Side-chain edits in a minibinder against the sulfur carrier protein ThiS

The target was the sulfur carrier protein ThiS from Clostridiaceae.

Target sequence: MTVNGEELDFAPETTVSQLLNKLNIDENTVVIEVDLELVDREQYKSKKLSSTSKVEIIRYVGGG

Starting binder sequence: LHLPEVDLTKYSIKSRRTVIKAVFAMMRLRRLRAGGASDKAVIKAAKETRKMVVKAAKKEKDPQAKKDLEDMVKEVEEILAEL

Predicted complex (target, then binder):
């Protein structure tokens, strides 16, 4: 699977929440697409990734 | 791993989801160009990106936020004009 175009190796059935934890990313500071679809923060613990998943992550500033 | 940053404070709440999608599309387009992707792949990505950025710009009312989005449209159009 790729994260921001970089190939990364993860265990099968890794969730978005587990991916963020392994990369040491605070899930409250980012927005995420998986395979061109935005993933709502409420879905991070249930959204499973595969070896073909394309993950895009951006950090956002502000949001008030 | 590098995480691009986006300042969302200048965009209206109504436009933010559309802006976020447009920013992701710009990231993918810029990555394709930097990686030497074929003209066909770049043209397809650029046309899709242009559609998203134009949609976001139409929703935005703040003049500076709208200008930033229109600058993105200009970048995409310059890419298309080269191909």
């Amino acid at each position: 699977m790729t994260v921001n175009g970089e190939e990364l190796d993860f265990a099968p059935e890794t969730t978005v929440s587990q991916l963020l934890n392994k990369l040491n990313i605070d899930e409250n500071t980012v927005v995420i697409e998986v395979d061109l679809e935005l993933v709502d923060r409420e879905q991070y613990k249930s959204k499973k990734l595969s070896s073909t998943s394309k993950v895009e992550i951006i950090r956002y500033v502000g949001g008030g | 791993l590098h995480l691009p940053e986006v300042d969302l404070t200048k965009y209206s709440i109504k436009s933010r989801r559309t802006v976020i999608k447009a920013v992701f599309a710009m990231m993918r387009l810029r990555r394709l160009r930097a990686g030497g992707a074929s003209d066909k792949a770049v043209i397809k990505a650029a046309k899709e990106t242009r559609k998203m950025v134009v949609k976001a710009a139409k929703k935005e009312k703040d003049p500076q936020a709208k200008k930033d989005l229109e600058d993105m449209v200009k970048e995409v159009e310059e890419i298309l004009a080269e191909l």

All structures and effects on binding described here were predicted by computation, and none was measured experimentally.

1. The first variant changed binder Arg16 to Gln and Val76 to Ile. Arg16, in the first helix, only grazed target Gly63 and Gly64, while Val76, in the third helix, had no stable contact with the target. The predicted effect was neutral, and the starting design remained the running best. Neither new residue engaged the target, and binder Leu1 lost contact with target Leu23. Both edited sites seemed peripheral enough to tolerate these replacements.

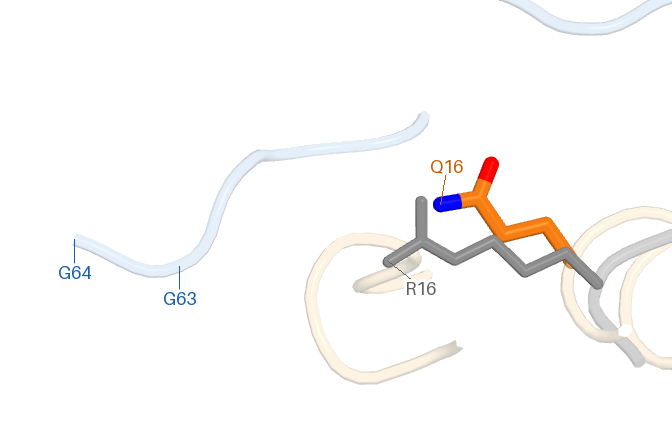
Arg16 to Gln near target Gly63 and Gly64, with the old side chain in gray, the new one in orange and target residues in blue. Only one of the repeated predictions is pictured each time, with dashes for its possible hydrogen bonds; the text follows the consensus of the predictions, so the two can differ.

2. Binder His2 to Gln was paired with Ile20 to Lys. His2, in the N-terminal loop, made a backbone hydrogen bond to target Asn4, and Ile20, in the first helix, rested against target Val31. The variant matched the running best in silico and was not retained. Gln2 lost the bond and binder Leu1 left target Val3 and Leu23, while Lys20 touched target Val31 and Leu38. The hydrocarbon stem of lysine probably stood in for isoleucine.

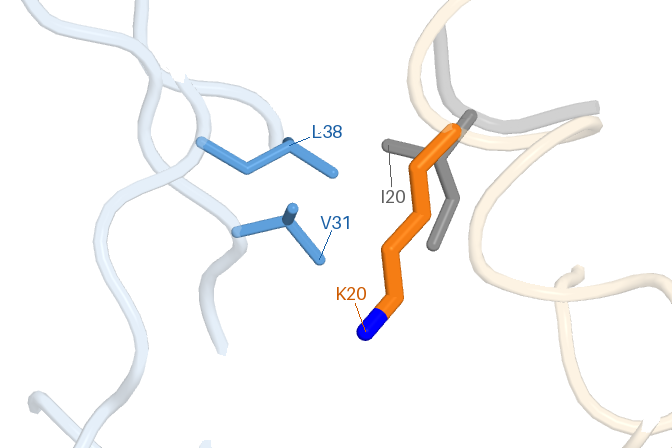
Ile20 to Lys beside target Val31 and Leu38.

3. His2 to Gln was next combined with Arg16 to Asp, altering the binder residues that bonded to target Asn4 and brushed target Gly63 and Gly64, respectively. The pair was predicted to impair binding and was dropped. Neither replacement held a target contact; binder Leu1 lost target Val3, and binder Lys21 gained a hydrogen bond to the backbone of target Leu36. Since glutamine had been tolerated at both sites, the charge reversal at position 16 was a plausible cause, although it was not tested alone.

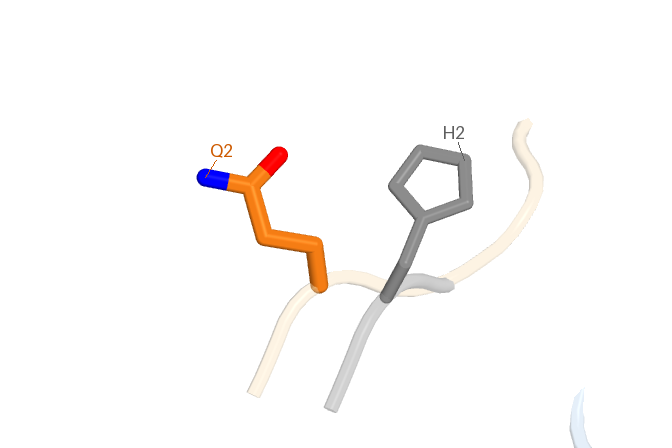
His2 to Gln, with no target residue near enough to be drawn.

4. This variant changed binder Pro4 to Arg and Arg17 to Lys. Pro4, in the loop, shared a backbone hydrogen bond with target Arg59; Arg17, in the first helix, lay against target Leu38 and formed a salt bridge with Asp40. Predicted binding was essentially unchanged, so the running best stood. Arg4 preserved the backbone bond, which requires no particular side chain. Lys17 kept the Leu38 contact without the salt bridge, suggesting that this charge pair contributed little.

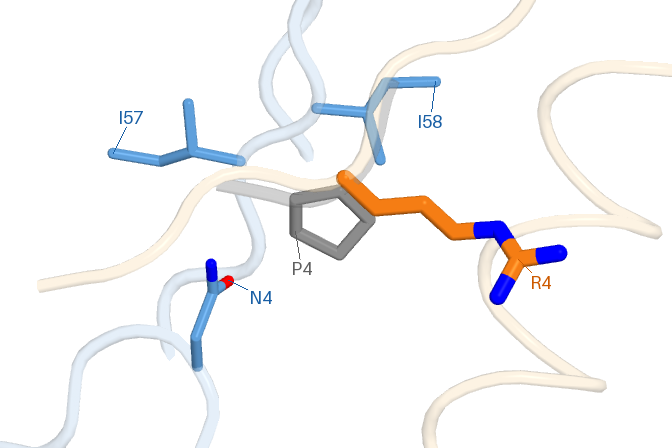
Pro4 to Arg with target Asn4, Ile57 and Ile58.

5. Neighbors in the binder's first helix were edited together, Val23 to Ile and Phe24 to Val. Val23 scarcely reached target Ile58, whereas Phe24 sat among target Val31, Ile32, Glu33, Leu38, Glu56, Ile57 and Ile58. The variant underperformed in silico and was discarded. Val24 reached only Glu33, Glu56 and Ile58, Ile23 had no lasting contact, and binder Arg28 lost target Leu36. The small, branched valine probably could not cover the strand surface occupied by the ring, though a contribution from Ile23 could not be excluded.

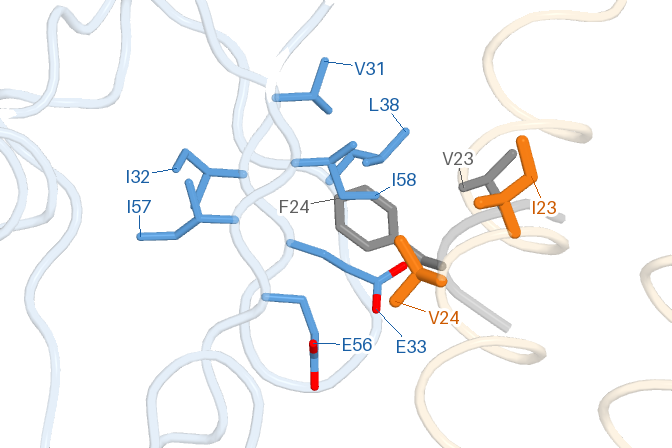
Phe24 to Val and Val23 to Ile, with target residues including Val31, Glu33, Leu38 and Ile58.

6. Binder Asp7 to Tyr accompanied Phe24 to Trp. Asp7, in the binder's strand, made only marginal contact with target Val61, while Phe24 occupied the broad patch around target Val31 and Ile58. The predicted effect was strongly negative, and neither edit was kept. The variant could not be placed reliably on the target, so its contacts were unknown. The larger indole may have overfilled a site suited to phenylalanine, but the tyrosine could also have been responsible.

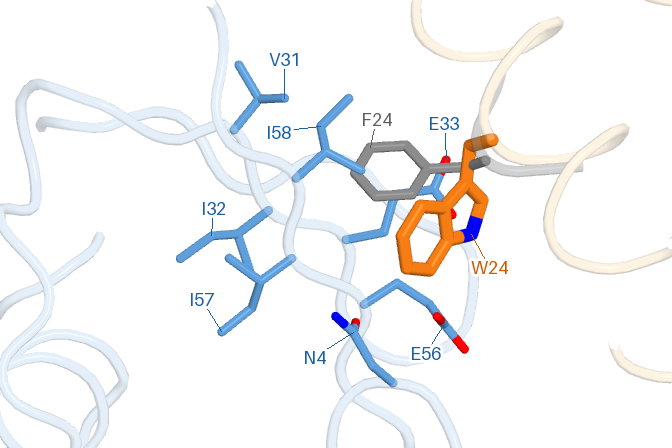
Phe24 to Trp, overlaid on the earlier design's pose, with target residues including Val31, Glu33, Glu56 and Ile58.

7. Two loop residues of the binder were changed, Leu3 to Gln and Leu8 to Trp. Leu3 nestled against target Ile25, Ile57 and Arg59; Leu8 touched target Tyr60 and shared a backbone hydrogen bond with Val61. The modelled interface deteriorated, leaving the running best in place. Gln3 only skimmed its surroundings, and Trp8 kept the Tyr60 contact but lost the backbone bond. A polar amide in a largely hydrophobic site and a bulky ring disturbing the backbone pairing were both credible causes.

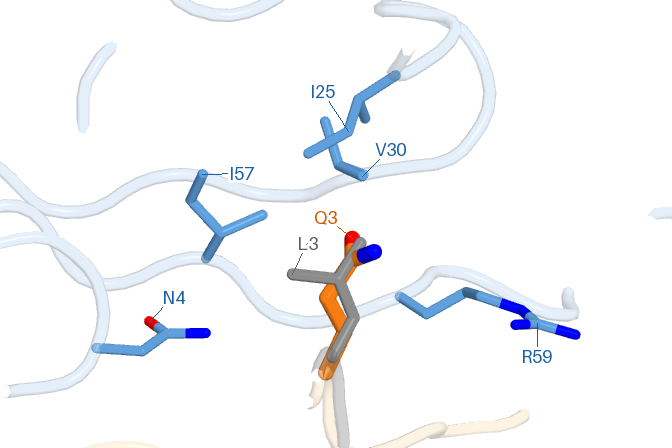
Leu3 to Gln among target Asn4, Ile25, Val30, Ile57 and Arg59.

8. The next edits were binder Val6 to Gln and Arg28 to His. Val6, in the strand, leaned on target Ile58 and made backbone hydrogen bonds with Arg59 and Val61. Arg28, in the first helix, formed a salt bridge with target Glu33 and touched Leu36. The edits were predicted to weaken binding and were not carried forward. Gln6 kept the backbone bonds but lost Ile58, and the shorter, largely uncharged His28 made no stable contact. Either the lost hydrophobic packing or the lost charge pair could have explained the result.

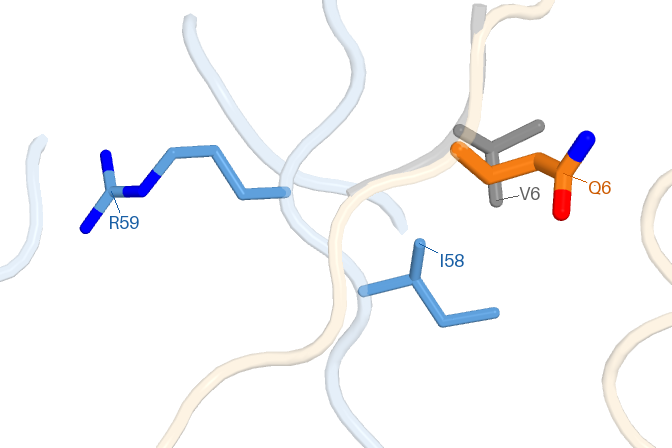
Val6 to Gln beside target Ile58 and Arg59.

9. Binder Leu1 to Phe was tested with Glu5 to Ser. The terminal Leu1 contacted target Val3 and Leu23, and Glu5, in the strand, lay along target Arg59. No appreciable change in binding was predicted, and the running best stayed. Phe1 retained only Val3, Ser5 hardly reached Arg59, and binder His2 lost its bond to target Asn4. The lost contacts therefore appeared to carry little weight.

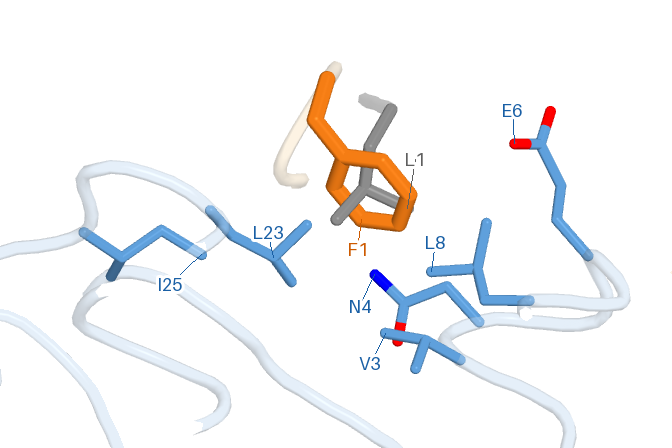
Leu1 to Phe with target residues including Val3, Leu23 and Ile25.

10. In the binder's first helix, Arg17 to Met was combined with Ile20 to Phe. Arg17 had engaged target Leu38 and Asp40, and Ile20 had touched target Val31. The variant performed on a par with the running best in silico and was set aside. Met17 lost the salt bridge and merely brushed Leu38, while Phe20 stayed on Val31. Binder Glu5 and Leu8 gained contacts with target Val61 and Gly63, respectively. The salt bridge again seemed dispensable, and the larger ring found no additional partner.

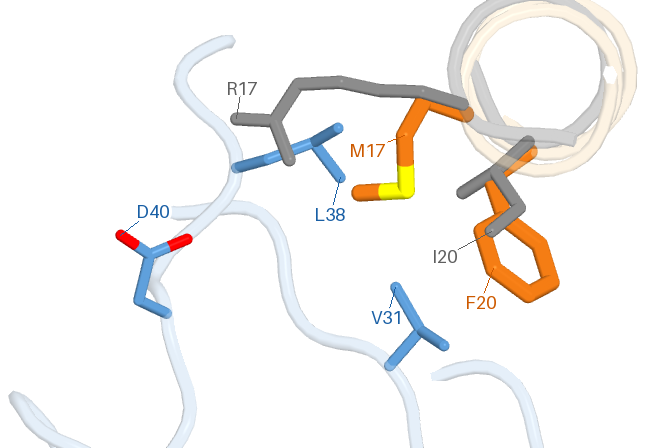
Ile20 to Phe and Arg17 to Met near target Val31, Leu38 and Asp40.

11. This variant introduced binder His2 to Ser and Met27 to Gln. His2 bonded to target Asn4, and Met27, in the first helix, rested on target Ile58. The modelled interface held level, and the edits were not adopted. Gln27 still reached Ile58, perhaps because glutamine resembles methionine in length. Ser2 only grazed Asn4, and binder Leu1 lost its contacts, while binder Lys21 gained a salt bridge with target Glu33 that may have offset those losses.

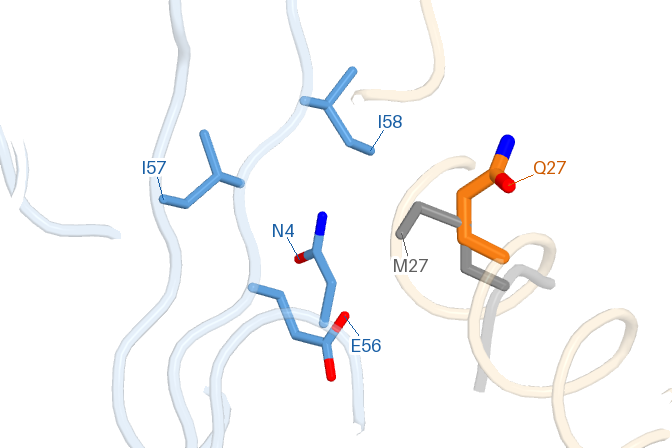
Met27 to Gln with target Asn4, Glu56, Ile57 and Ile58.

12. Binder Glu5 to Leu was paired with Thr9 to Ser. Glu5 lay against target Arg59, and Thr9, in the loop after the strand, touched target Gly62. The variant was predicted to improve binding and became the running best, carrying both edits forward. Leu5 contacted target Tyr60 as well as Arg59, whereas Ser9 only skirted target Val61, Gly62 and Gly63. Leucine plausibly suited the aromatic ring and the hydrocarbon stem of arginine, although its effect was not separated from that of Ser9.

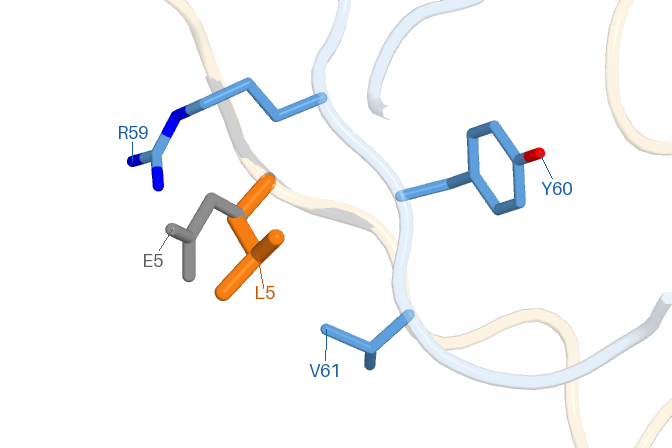
Glu5 to Leu beside target Arg59, Tyr60 and Val61.

13. The new running best was edited in its first helix, Ile20 to Met and Lys21 to Glu. In this design Ile20 touched target Val31 and Leu38, and Lys21 also met Leu38. The predicted effect was negative, and the variant was rejected. Met20 kept only Val31, while Glu21 remained on Leu38. Position 20 had earlier accepted lysine and phenylalanine, so the likelier cause was a negative charge at position 21 near target Glu33, though the paired edits left this uncertain.

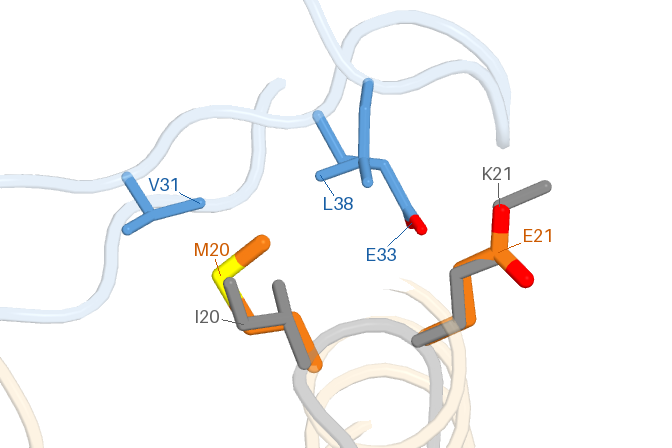
Ile20 to Met and Lys21 to Glu near target Val31, Glu33 and Leu38.

14. Binder Val6 to Gln was then combined with Leu8 to His. Val6 contacted target Ile58 and Tyr60 and paired with the backbone of Arg59 and Val61; Leu8 touched Tyr60 and bonded to the Val61 backbone. The modelled interface deteriorated sharply, and the running best was retained. Gln6 had no stable contact, and His8 touched Tyr60 without its backbone bond. Because Gln6 had preserved the pairing in variant 8, making both hydrophobic positions polar may have been what loosened the strand.

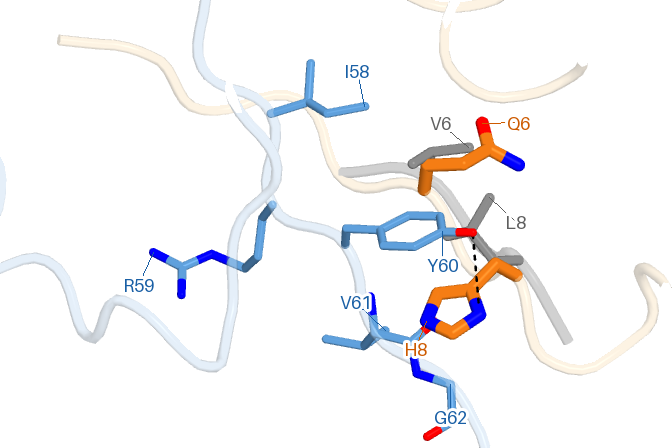
Val6 to Gln and Leu8 to His along target Ile58 through Gly62.

15. The binder's first helix received Phe24 to Ile and Arg31 to Ser. Phe24 covered the patch around target Val31 and Ile58, while Arg31 lay against target Asn4 and Gly5 and formed a salt bridge with Glu56. This variant underperformed by a wide margin in silico and was dropped. Like valine before it, Ile24 reached only target Glu33, Glu56 and Ile58, and Ser31 made no lasting contact. Binder Arg28 gained a salt bridge with Glu56, apparently too little to compensate for losing both the ring and Arg31.

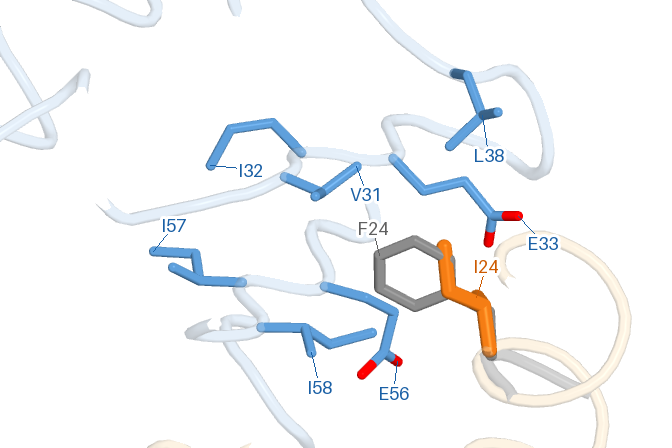
Phe24 to Ile with target residues including Val31, Glu33, Leu38, Glu56 and Ile58.

16. Binder Val23 to Ile was combined with Arg33 to Phe, both in the first helix. Val23 only brushed target Ile58, and Arg33 had no stable target contact. The pair was predicted to strengthen binding, and the variant became the running best. Ile23 still only brushed Ile58, Phe33 did not engage the target, and binder Ser9 gained contact with target Gly62. These contacts did not readily explain the gain; an effect on the binder's own packing was possible.

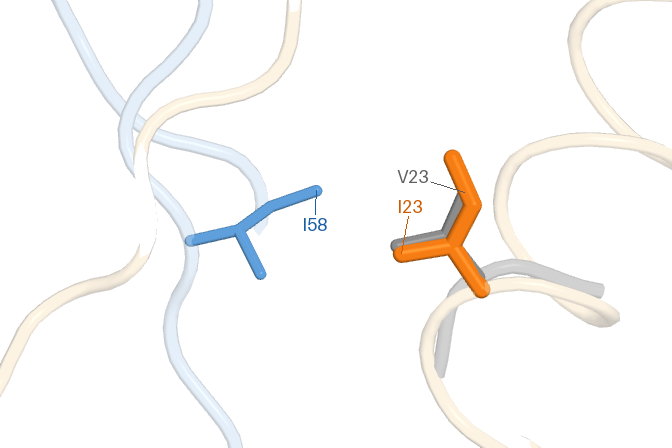
Val23 to Ile beside target Ile58.

The best design overall was variant 16, which carried Glu5 to Leu, Thr9 to Ser, Val23 to Ile and Arg33 to Phe. It far outperformed the starting design in silico, and its interface was predicted with confidence.

Final binder sequence: LHLPLVDLSKYSIKSRRTVIKAIFAMMRLRRLFAGGASDKAVIKAAKETRKMVVKAAKKEKDPQAKKDLEDMVKEVEEILAEL

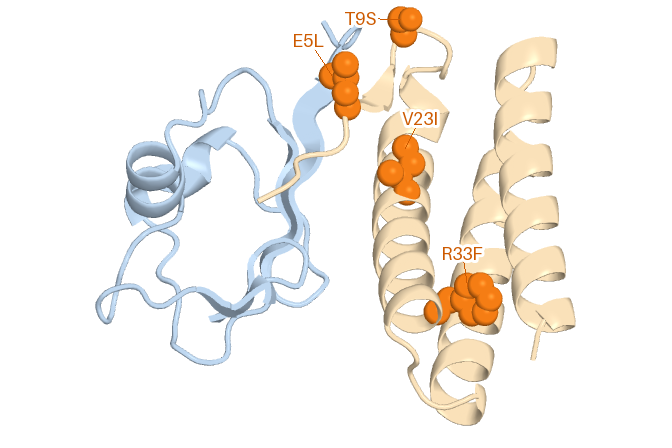
The final complex, with the target in pale blue, the binder in pale orange and side chains that differ from the start as orange spheres.

Taken together, the predictions favored a binder that paired a short strand with the backbone of target Arg59 and Val61 and laid a helix across the neighboring strands. Binder positions 4, 6 and 8 supplied the backbone bonds. Aliphatic side chains were favored along this segment: Leu3 against target Ile25 and Ile57, Leu5 against target Arg59 and Tyr60, Val6 against target Ile58, and Leu8 against target Tyr60. On the helix, the predictions favored phenylalanine at position 24, supported by Arg28 and Arg31 opposite target Glu33 and Glu56. Binder positions 1, 2, 4, 17 and 27 appeared more permissive, and position 20 accepted lysine or phenylalanine.

The predictions disfavored variants with glutamine at binder position 3 or 6, tryptophan or histidine at 8, acidic residues at 16 or 21, valine, isoleucine or tryptophan at 24, or loss of the arginine at 28 or 31. Because every variant carried two edits, these preferences remained inferences about individual positions, best supported for Phe24 and Val6, where every variant with a replacement was predicted to weaken binding.